# Designing a minibinder against a Lahexavirus thioredoxin domain-containing protein

How can a small protein cover an exposed tryptophan and a methionine while also accommodating the charged groups and bare backbone around them? Nonpolar surfaces benefit from burial, whereas polar groups need new partners when they lose their water. This site on a thioredoxin domain-containing protein from Lahexavirus presents both problems to a 91-residue helical binder.

Target sequence: MTNVKFFTAAWCVNCKNIKPVVEQYANVEYVDIDTEAGMEAASKLGIRGIPTLVKEDGEKISGANIHKVKEFLGVM

Starting binder: NNLSEEEIQRILRKAYFYVDLILAQLEESEEEGLDFTEEDAVEQLYRMFMYRVERNRMSPEVKERVAEEVVRRLEEKNPEVAEKFLKKISQ

Here is the predicted structure of the unmutated complex.
């Protein structure tokens, strides 16, 4: 099962929308960008928006398109 | 006014970071044909702003000041989003 970092914030509606699908198909480490540590992590990785999922190899996807999220997670 | 000037400046620095992030997301989405719209950006800005208001327990005076500075930052980068954000917080 894929391991991902899920960059998110409490005020992010699209993050809430994709969360169930991401949790179904991946092991999730949440990074709250509304914290100092999360801001630093997002800046280091060049995160340009939320939600963003980052795989262990550095591949990432942004946005709330469920089909693309599933494809990114290797689910079809 | 229930917050010190130093506290207000810390709040503004964080708010500016998230404003810049949301606007960059919109710009990338428009350039690449992605699914994050101007309406989405305005809604997310509103929720981000209200989250700051509630979490910092801003008095009406502090809320108004922070809102003015957020609008000014938005106007510098995307006047159409700034106008829609201002309308939304004025309702």
């Amino acid at each position: 099962m894929t391991n991902v970092k899920f960059f998110t914030a409490a005020w992010c509606v699209n993050c809430k929308n994709i969360k169930p699908v991401v949790e179904q198909y991946a092991n999730v480490e949440y990074v709250d960008i509304d914290t100092e540590a999360g801001m630093e992590a997002a800046s280091k990785l060049g995160i340009r928006g939320i939600p963003t999922l980052v795989k262990e190899d550095g591949e990432k996807i942004s946005g709330a398109n469920i089909h693309k999220v599933k494809e990114f997670l290797g689910v079809m | 006014n229930n917050l010190s000037e130093e506290e207000i400046q810390r709040i503004l620095r964080k708010a500016y970071f998230y404003v810049d992030l949301i606007l960059a997301q919109l710009e990338e989405s428009e350039e690449e044909g992605l699914d994050f719209t101007e309406e989405d950006a305005v809604e997310q800005l509103y929720r981000m702003f209200m989250y700051r208001v509630e979490r910092n327990r801003m008095s009406p005076e502090v809320k108004e000041r922070v809102a003015e500075e957020v609008v000014r930052r938005l106007e510098e980068k995307n006047p159409e989003v700034a106008e829609k954000f201002l309308k939304k917080i004025s309702q």

All structures and outcomes here are computed, and no measurement has confirmed them. Each step makes replacements in the reference, the best binder so far, and is compared with it.

## Glutamate 28 to alanine, glutamine 44 to glutamate

What happens when the binder's first helix loses a negative charge and its second gains one?

The pair comes out behind in the prediction. Ala28 gives up the salt bridge to target Arg48, while Glu44 lies against target Trp11 as glutamine did. Binder Arg13 gains a salt bridge to target Glu36. Neither replacement can be blamed alone.

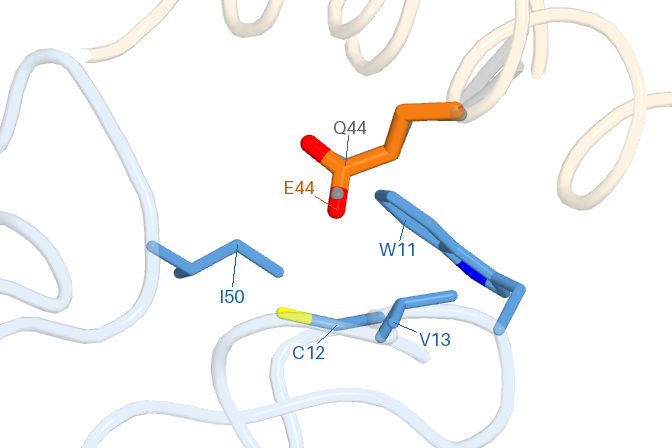
Glutamine 44 to glutamate near target Trp11, Cys12, Val13 and Ile50, with the old side chain gray, the new one orange and target residues blue. Throughout, dashed lines are the polar contacts of just the one model drawn; only those that persist from model to model count as bonds in the text.

## Lysine 14 to leucine

How does leucine fare at this first-helix position?

It makes a far poorer predicted binder. Lysine formed a salt bridge with target Asp34, whereas leucine rests against target Glu36 and Met39. Nonpolar contact appears to be a poor substitute for a polar partner to the aspartate.

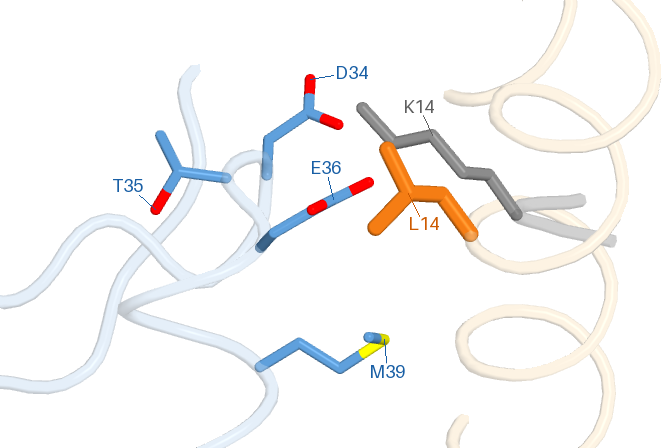
Lysine 14 to leucine, with target Asp34, Thr35, Glu36 and Met39.

## Arginine 52 to methionine

What does an uncharged side chain do here in the second helix?

The design is far inferior by the score. Arginine also paired with target Asp34, but methionine finds no lasting partner, and binder Tyr18 loses its hydrogen bond to the target's Ile33 backbone. The aspartate probably benefits from a positive charge here.

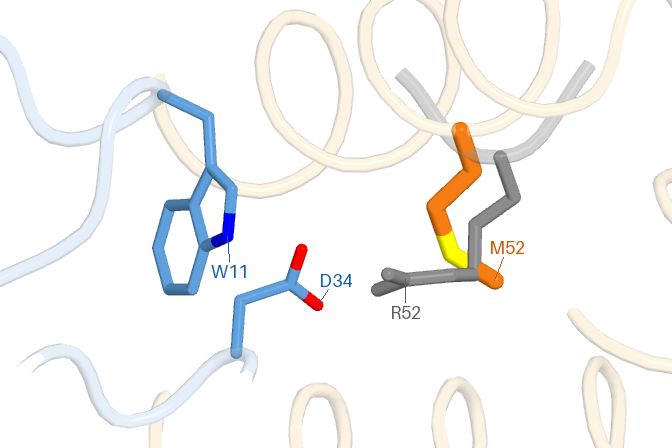
Arginine 52 to methionine, with target Trp11 and Asp34.

## Phenylalanine 36 to aspartate

What follows from exchanging a ring for an acid in the binder's loop?

The variant falls behind in the prediction. Phenylalanine only grazed target Asn14, and aspartate makes no consistent contact, so the interface offers little explanation.

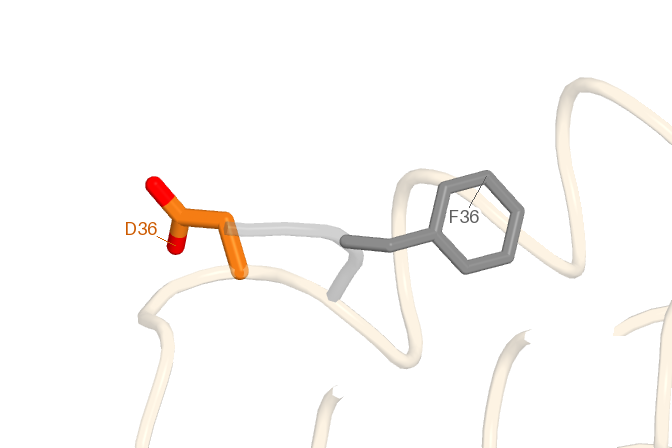
Phenylalanine 36 to aspartate, with the old binder laid onto the new pose and no target residue near enough to draw.

## Arginine 47 to tryptophan

How does an indole ring do at this second-helix position?

The result is a poorer predicted binder. Arginine lay against target Trp11 and Val13, but tryptophan touches only Trp11. A long, flexible chain may reach the valine more easily than a rigid ring.

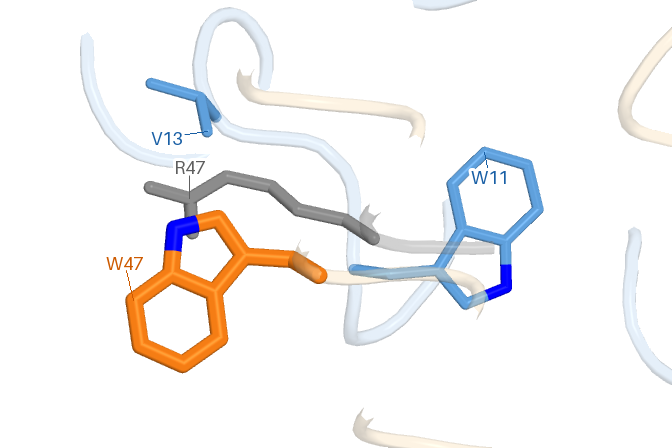
Arginine 47 to tryptophan, with target Trp11 and Val13.

## Leucine 21 to phenylalanine, arginine 52 to lysine

What comes of a ring in the first helix and a different base in the second?

Together they are far inferior by the score. Phe21 keeps leucine's contacts with target Arg48 and Gly49 and adds Ile33, Met39 and Ile50. Lys52 retains the salt bridge to target Asp34. The contacts do not explain the loss, and touching more residues evidently need not help.

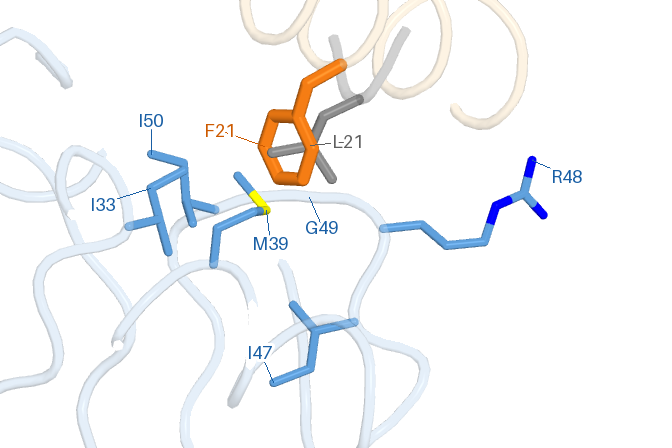
Leucine 21 to phenylalanine, with target Ile33, Met39, Ile47, Arg48, Gly49 and Ile50.

## Glutamate 28 to valine, methionine 48 to phenylalanine

How does the binder take these two nonpolar replacements, one in each helix?

It comes out far behind in the prediction. Val28 loses the salt bridge to target Arg48, and Phe48 leaves target Trp11, where methionine sat, to brush Met39. The whole binder settles differently. The stiff ring may fit poorly beside Trp11, though its effect is not isolated.

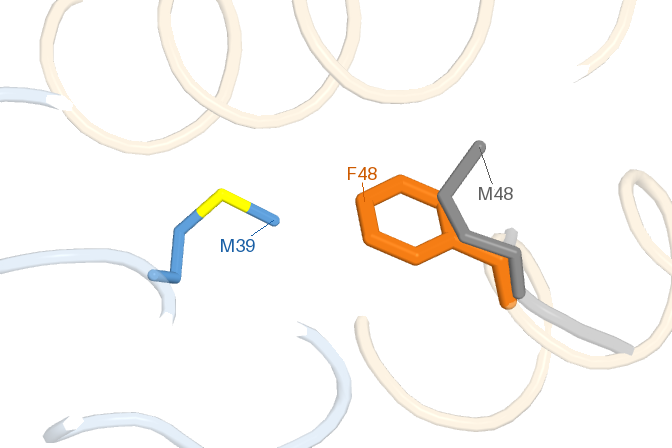
Methionine 48 to phenylalanine near target Met39, with the old binder laid onto the new pose.

## Phenylalanine 36 to alanine

What about a small, neutral residue at this loop position?

Alanine is inferior by the score. Only the faint contact with target Asn14 disappears. Since both alanine and aspartate fall behind, the ring may support the binder's own structure.

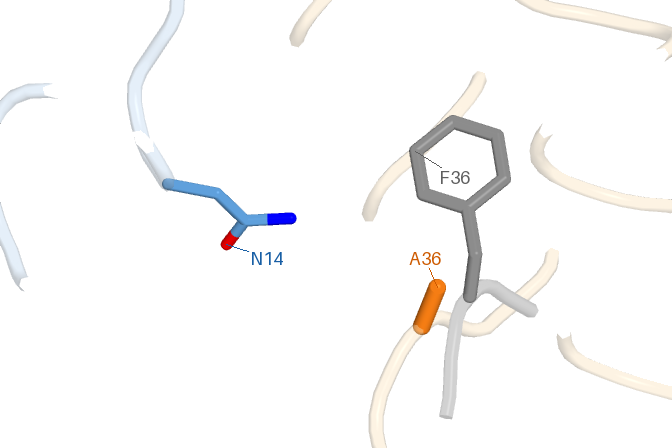
Phenylalanine 36 to alanine, with target Asn14.

## Glutamine 25 to tyrosine, arginine 47 to methionine

What do these replacements in the two helices produce?

They produce a much poorer predicted binder. Tyr25 still touches target Gly49 and reaches Ser62 and Gly63, trading a hydrogen bond to the Ile50 backbone for one to the Gly63 backbone. Met47 keeps target Trp11 but loses Val13, as tryptophan did. Either change could be responsible.

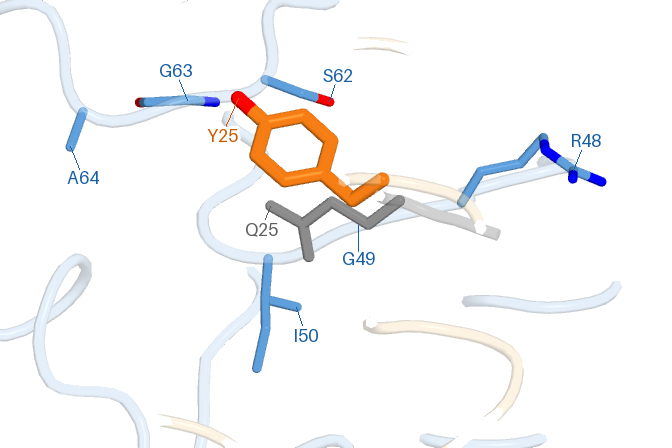
Glutamine 25 to tyrosine, with target Arg48, Gly49, Ile50, Ser62, Gly63 and Ala64.

## Glutamine 25 to valine, glutamate 28 to asparagine

What if both of these first-helix side chains are shortened?

The design is far inferior by the score. Glutamine met the target at Gly49 and the Ile50 backbone, and glutamate paired with target Arg48. The variant cannot be placed reliably on the target, so its contacts cannot be interpreted.

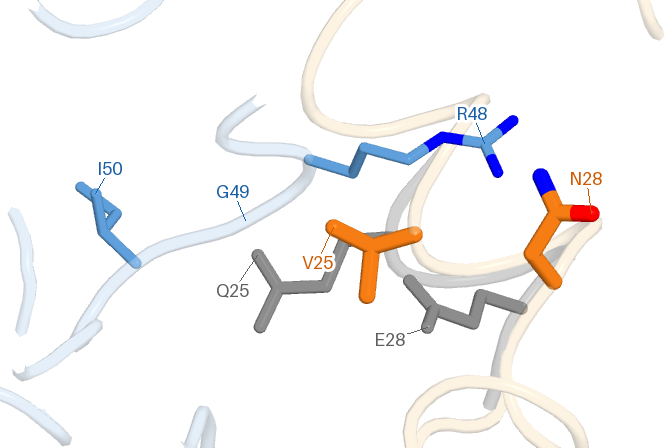
Glutamine 25 to valine and glutamate 28 to asparagine, with target Arg48, Gly49 and Ile50.

## Lysine 14 to glutamine, phenylalanine 17 to leucine

How does the first helix do without this charge and this ring?

The prediction puts it far behind. Gln14 touches target Met39 instead of pairing with Asp34, while Leu17 keeps Met39 and adds Ser43. The binder moves, losing hydrogen bonds to the target's Ile33 and Ile50 backbone. This fits a role for lysine, although Leu17 may contribute to the loss.

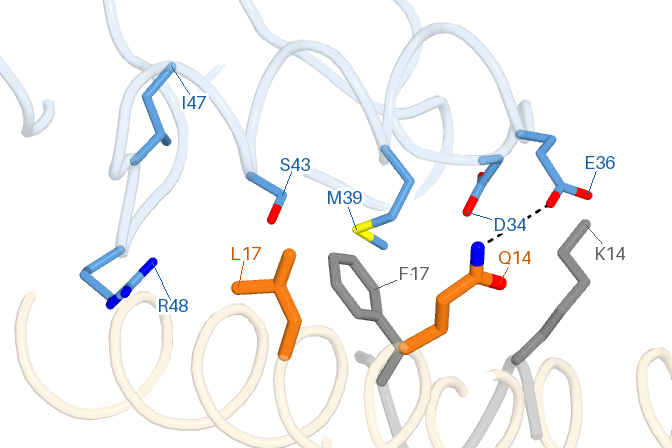
Lysine 14 to glutamine and phenylalanine 17 to leucine, with target Asp34, Glu36, Met39, Ser43, Ile47 and Arg48.

## Glutamate 28 to leucine

What does leucine alone do at this first-helix position?

It gives a better predicted binder and becomes the reference. Leucine lies against target Arg48, whose chain is partly nonpolar, instead of pairing with its charge. Binder Lys14 gains a hydrogen bond to the target's Asp34 backbone. The salt bridge from position 28 therefore seems dispensable.

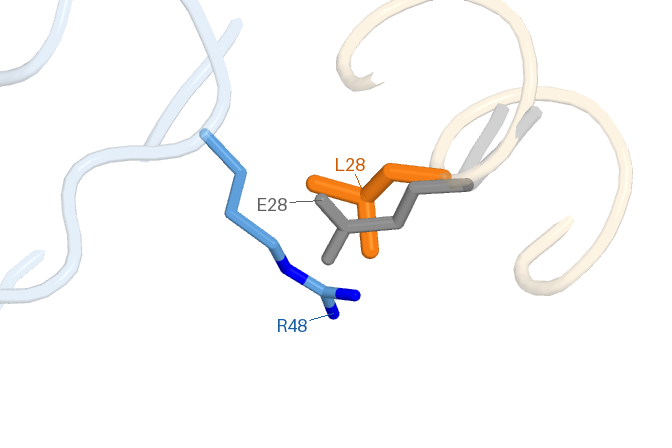
Glutamate 28 to leucine, with target Arg48.

## Aspartate 35 to histidine

How does histidine compare with the acid in the binder's loop?

Histidine is inferior by the score. A glancing contact with target Asn65 gives way to one with Asn14. Binder Lys14 loses its hydrogen bond to the target's Asp34 backbone, so the cost may be indirect.

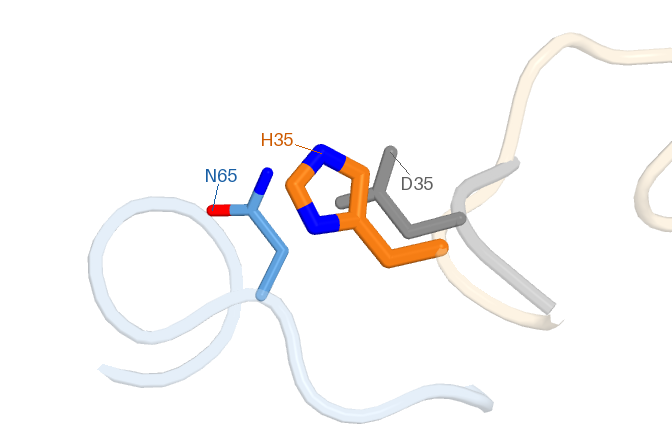
Aspartate 35 to histidine, with target Asn65.

## Tyrosine 18 to alanine, glutamate 38 to leucine

What happens when the first helix loses a ring and the second an acid?

The pair comes out ahead in the prediction and is carried forward. Tyrosine touched target Trp11, Ile33, Asp34 and Met39, hydrogen bonding to Asp34 and the Ile33 backbone. Alanine keeps only Trp11. Binder Phe17 now reaches target Ile33 and Ala42, while Lys14 stays against Asp34 without its salt bridge. Position 38 has no lasting target contact in either form. Less bulk may let the helix settle better, but neither replacement is tested alone.

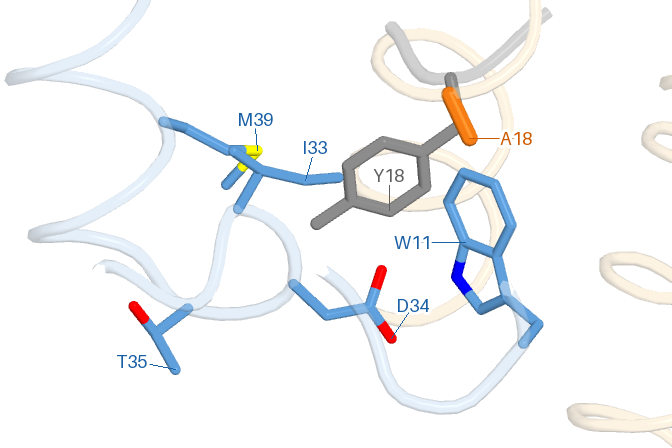
Tyrosine 18 to alanine, with target Trp11, Ile33, Asp34, Thr35 and Met39.

## Glutamate 27 to serine

How much does this first-helix charge matter?

Serine is about level by the score, and the reference keeps glutamate. The salt bridge to target Arg48 vanishes with nothing in its place, suggesting that it contributes little.

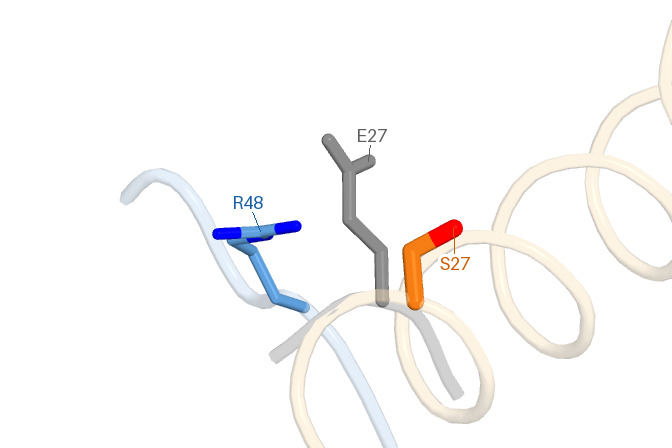
Glutamate 27 to serine, with target Arg48.

## Isoleucine 22 to phenylalanine, arginine 52 to glutamate

What results from a larger first-helix residue and a reversed second-helix charge?

This is a poorer predicted binder. Phe22 keeps target Trp11 and adds Ile50, but Glu52 puts a negative charge beside target Asp34, where a salt bridge stood. Repulsion is a plausible cause, although the ring may share the blame.

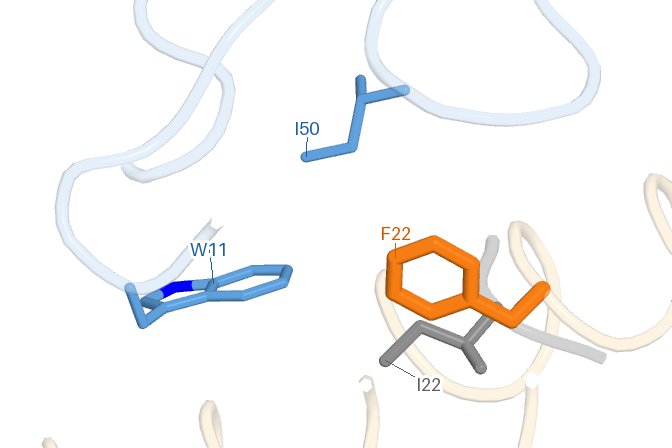
Isoleucine 22 to phenylalanine, with target Trp11 and Ile50.

## Leucine 28 to glycine

What if this position has no side chain at all?

The prediction is essentially unchanged, and leucine stays. Contact with target Arg48 is lost at no clear cost, so leucine's earlier gain may owe more to removing glutamate than to packing.

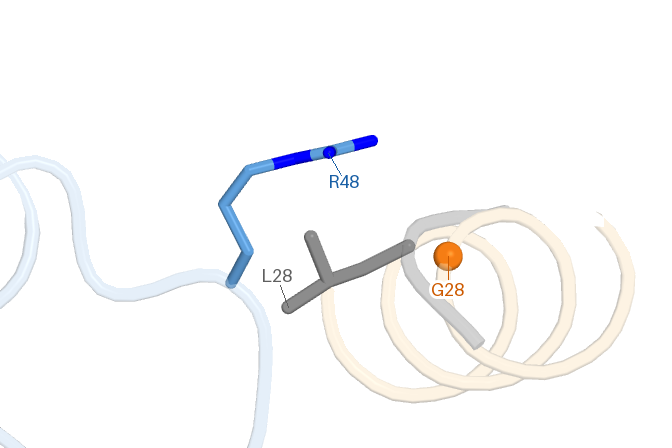
Leucine 28 to glycine, with target Arg48.

## Glutamine 25 to histidine

How does an imidazole ring do at this first-helix position?

It is superior by the score and becomes the reference. Histidine stays against target Gly49 but drops glutamine's hydrogen bonds to the Arg48 and Ile50 backbone. Binder Gln44 now bonds to that Ile50 backbone, and binder Asp35 to target Asn65. The gain may come from this rearrangement.

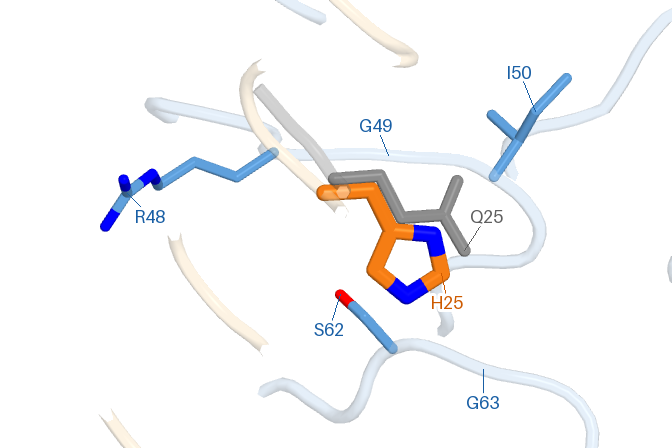
Glutamine 25 to histidine, with target Arg48, Gly49, Ile50, Ser62 and Gly63.

## What the target asks of a binder

The best design carries tyrosine 18 to alanine, glutamine 25 to histidine, glutamate 28 to leucine and glutamate 38 to leucine. It is a far better predicted binder than the start, with a confidently modelled interface.

Final binder: NNLSEEEIQRILRKAYFAVDLILAHLELSEEEGLDFTLEDAVEQLYRMFMYRVERNRMSPEVKERVAEEVVRRLEEKNPEVAEKFLKKISQ

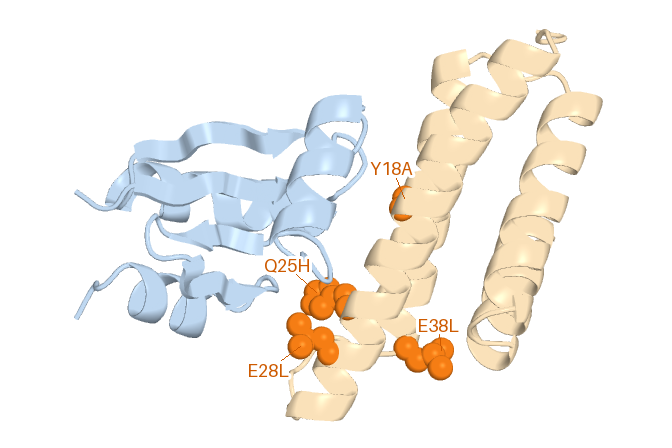
The final complex, with the target pale blue, the binder pale orange and side chains that differ from the start as orange spheres.

The predictions favor surrounding target Trp11 with binder Ala18, Ile22, Gln44, Met48 and Tyr51, while flexible Arg47 reaches target Val13. Nonpolar Phe17 and Leu21 cover the target's Ile33, Met39, Ala42 and the stretch from Ile47 to Ile50, with compact His25 against target Gly49. At target Asp34 they favor binder Arg52 for a salt bridge and Lys14 for backbone contact. Individual salt bridges to target Arg48 appear less important, and binder position 28 does better uncharged when that is the only change.

The predictions disfavor removing the bases at binder positions 14 and 52, replacing loop residues Asp35 and Phe36, or putting tryptophan at 47. Designs with new bulky rings at 21, 22 or 48, or tyrosine at 25, also fall behind, though always alongside a second replacement.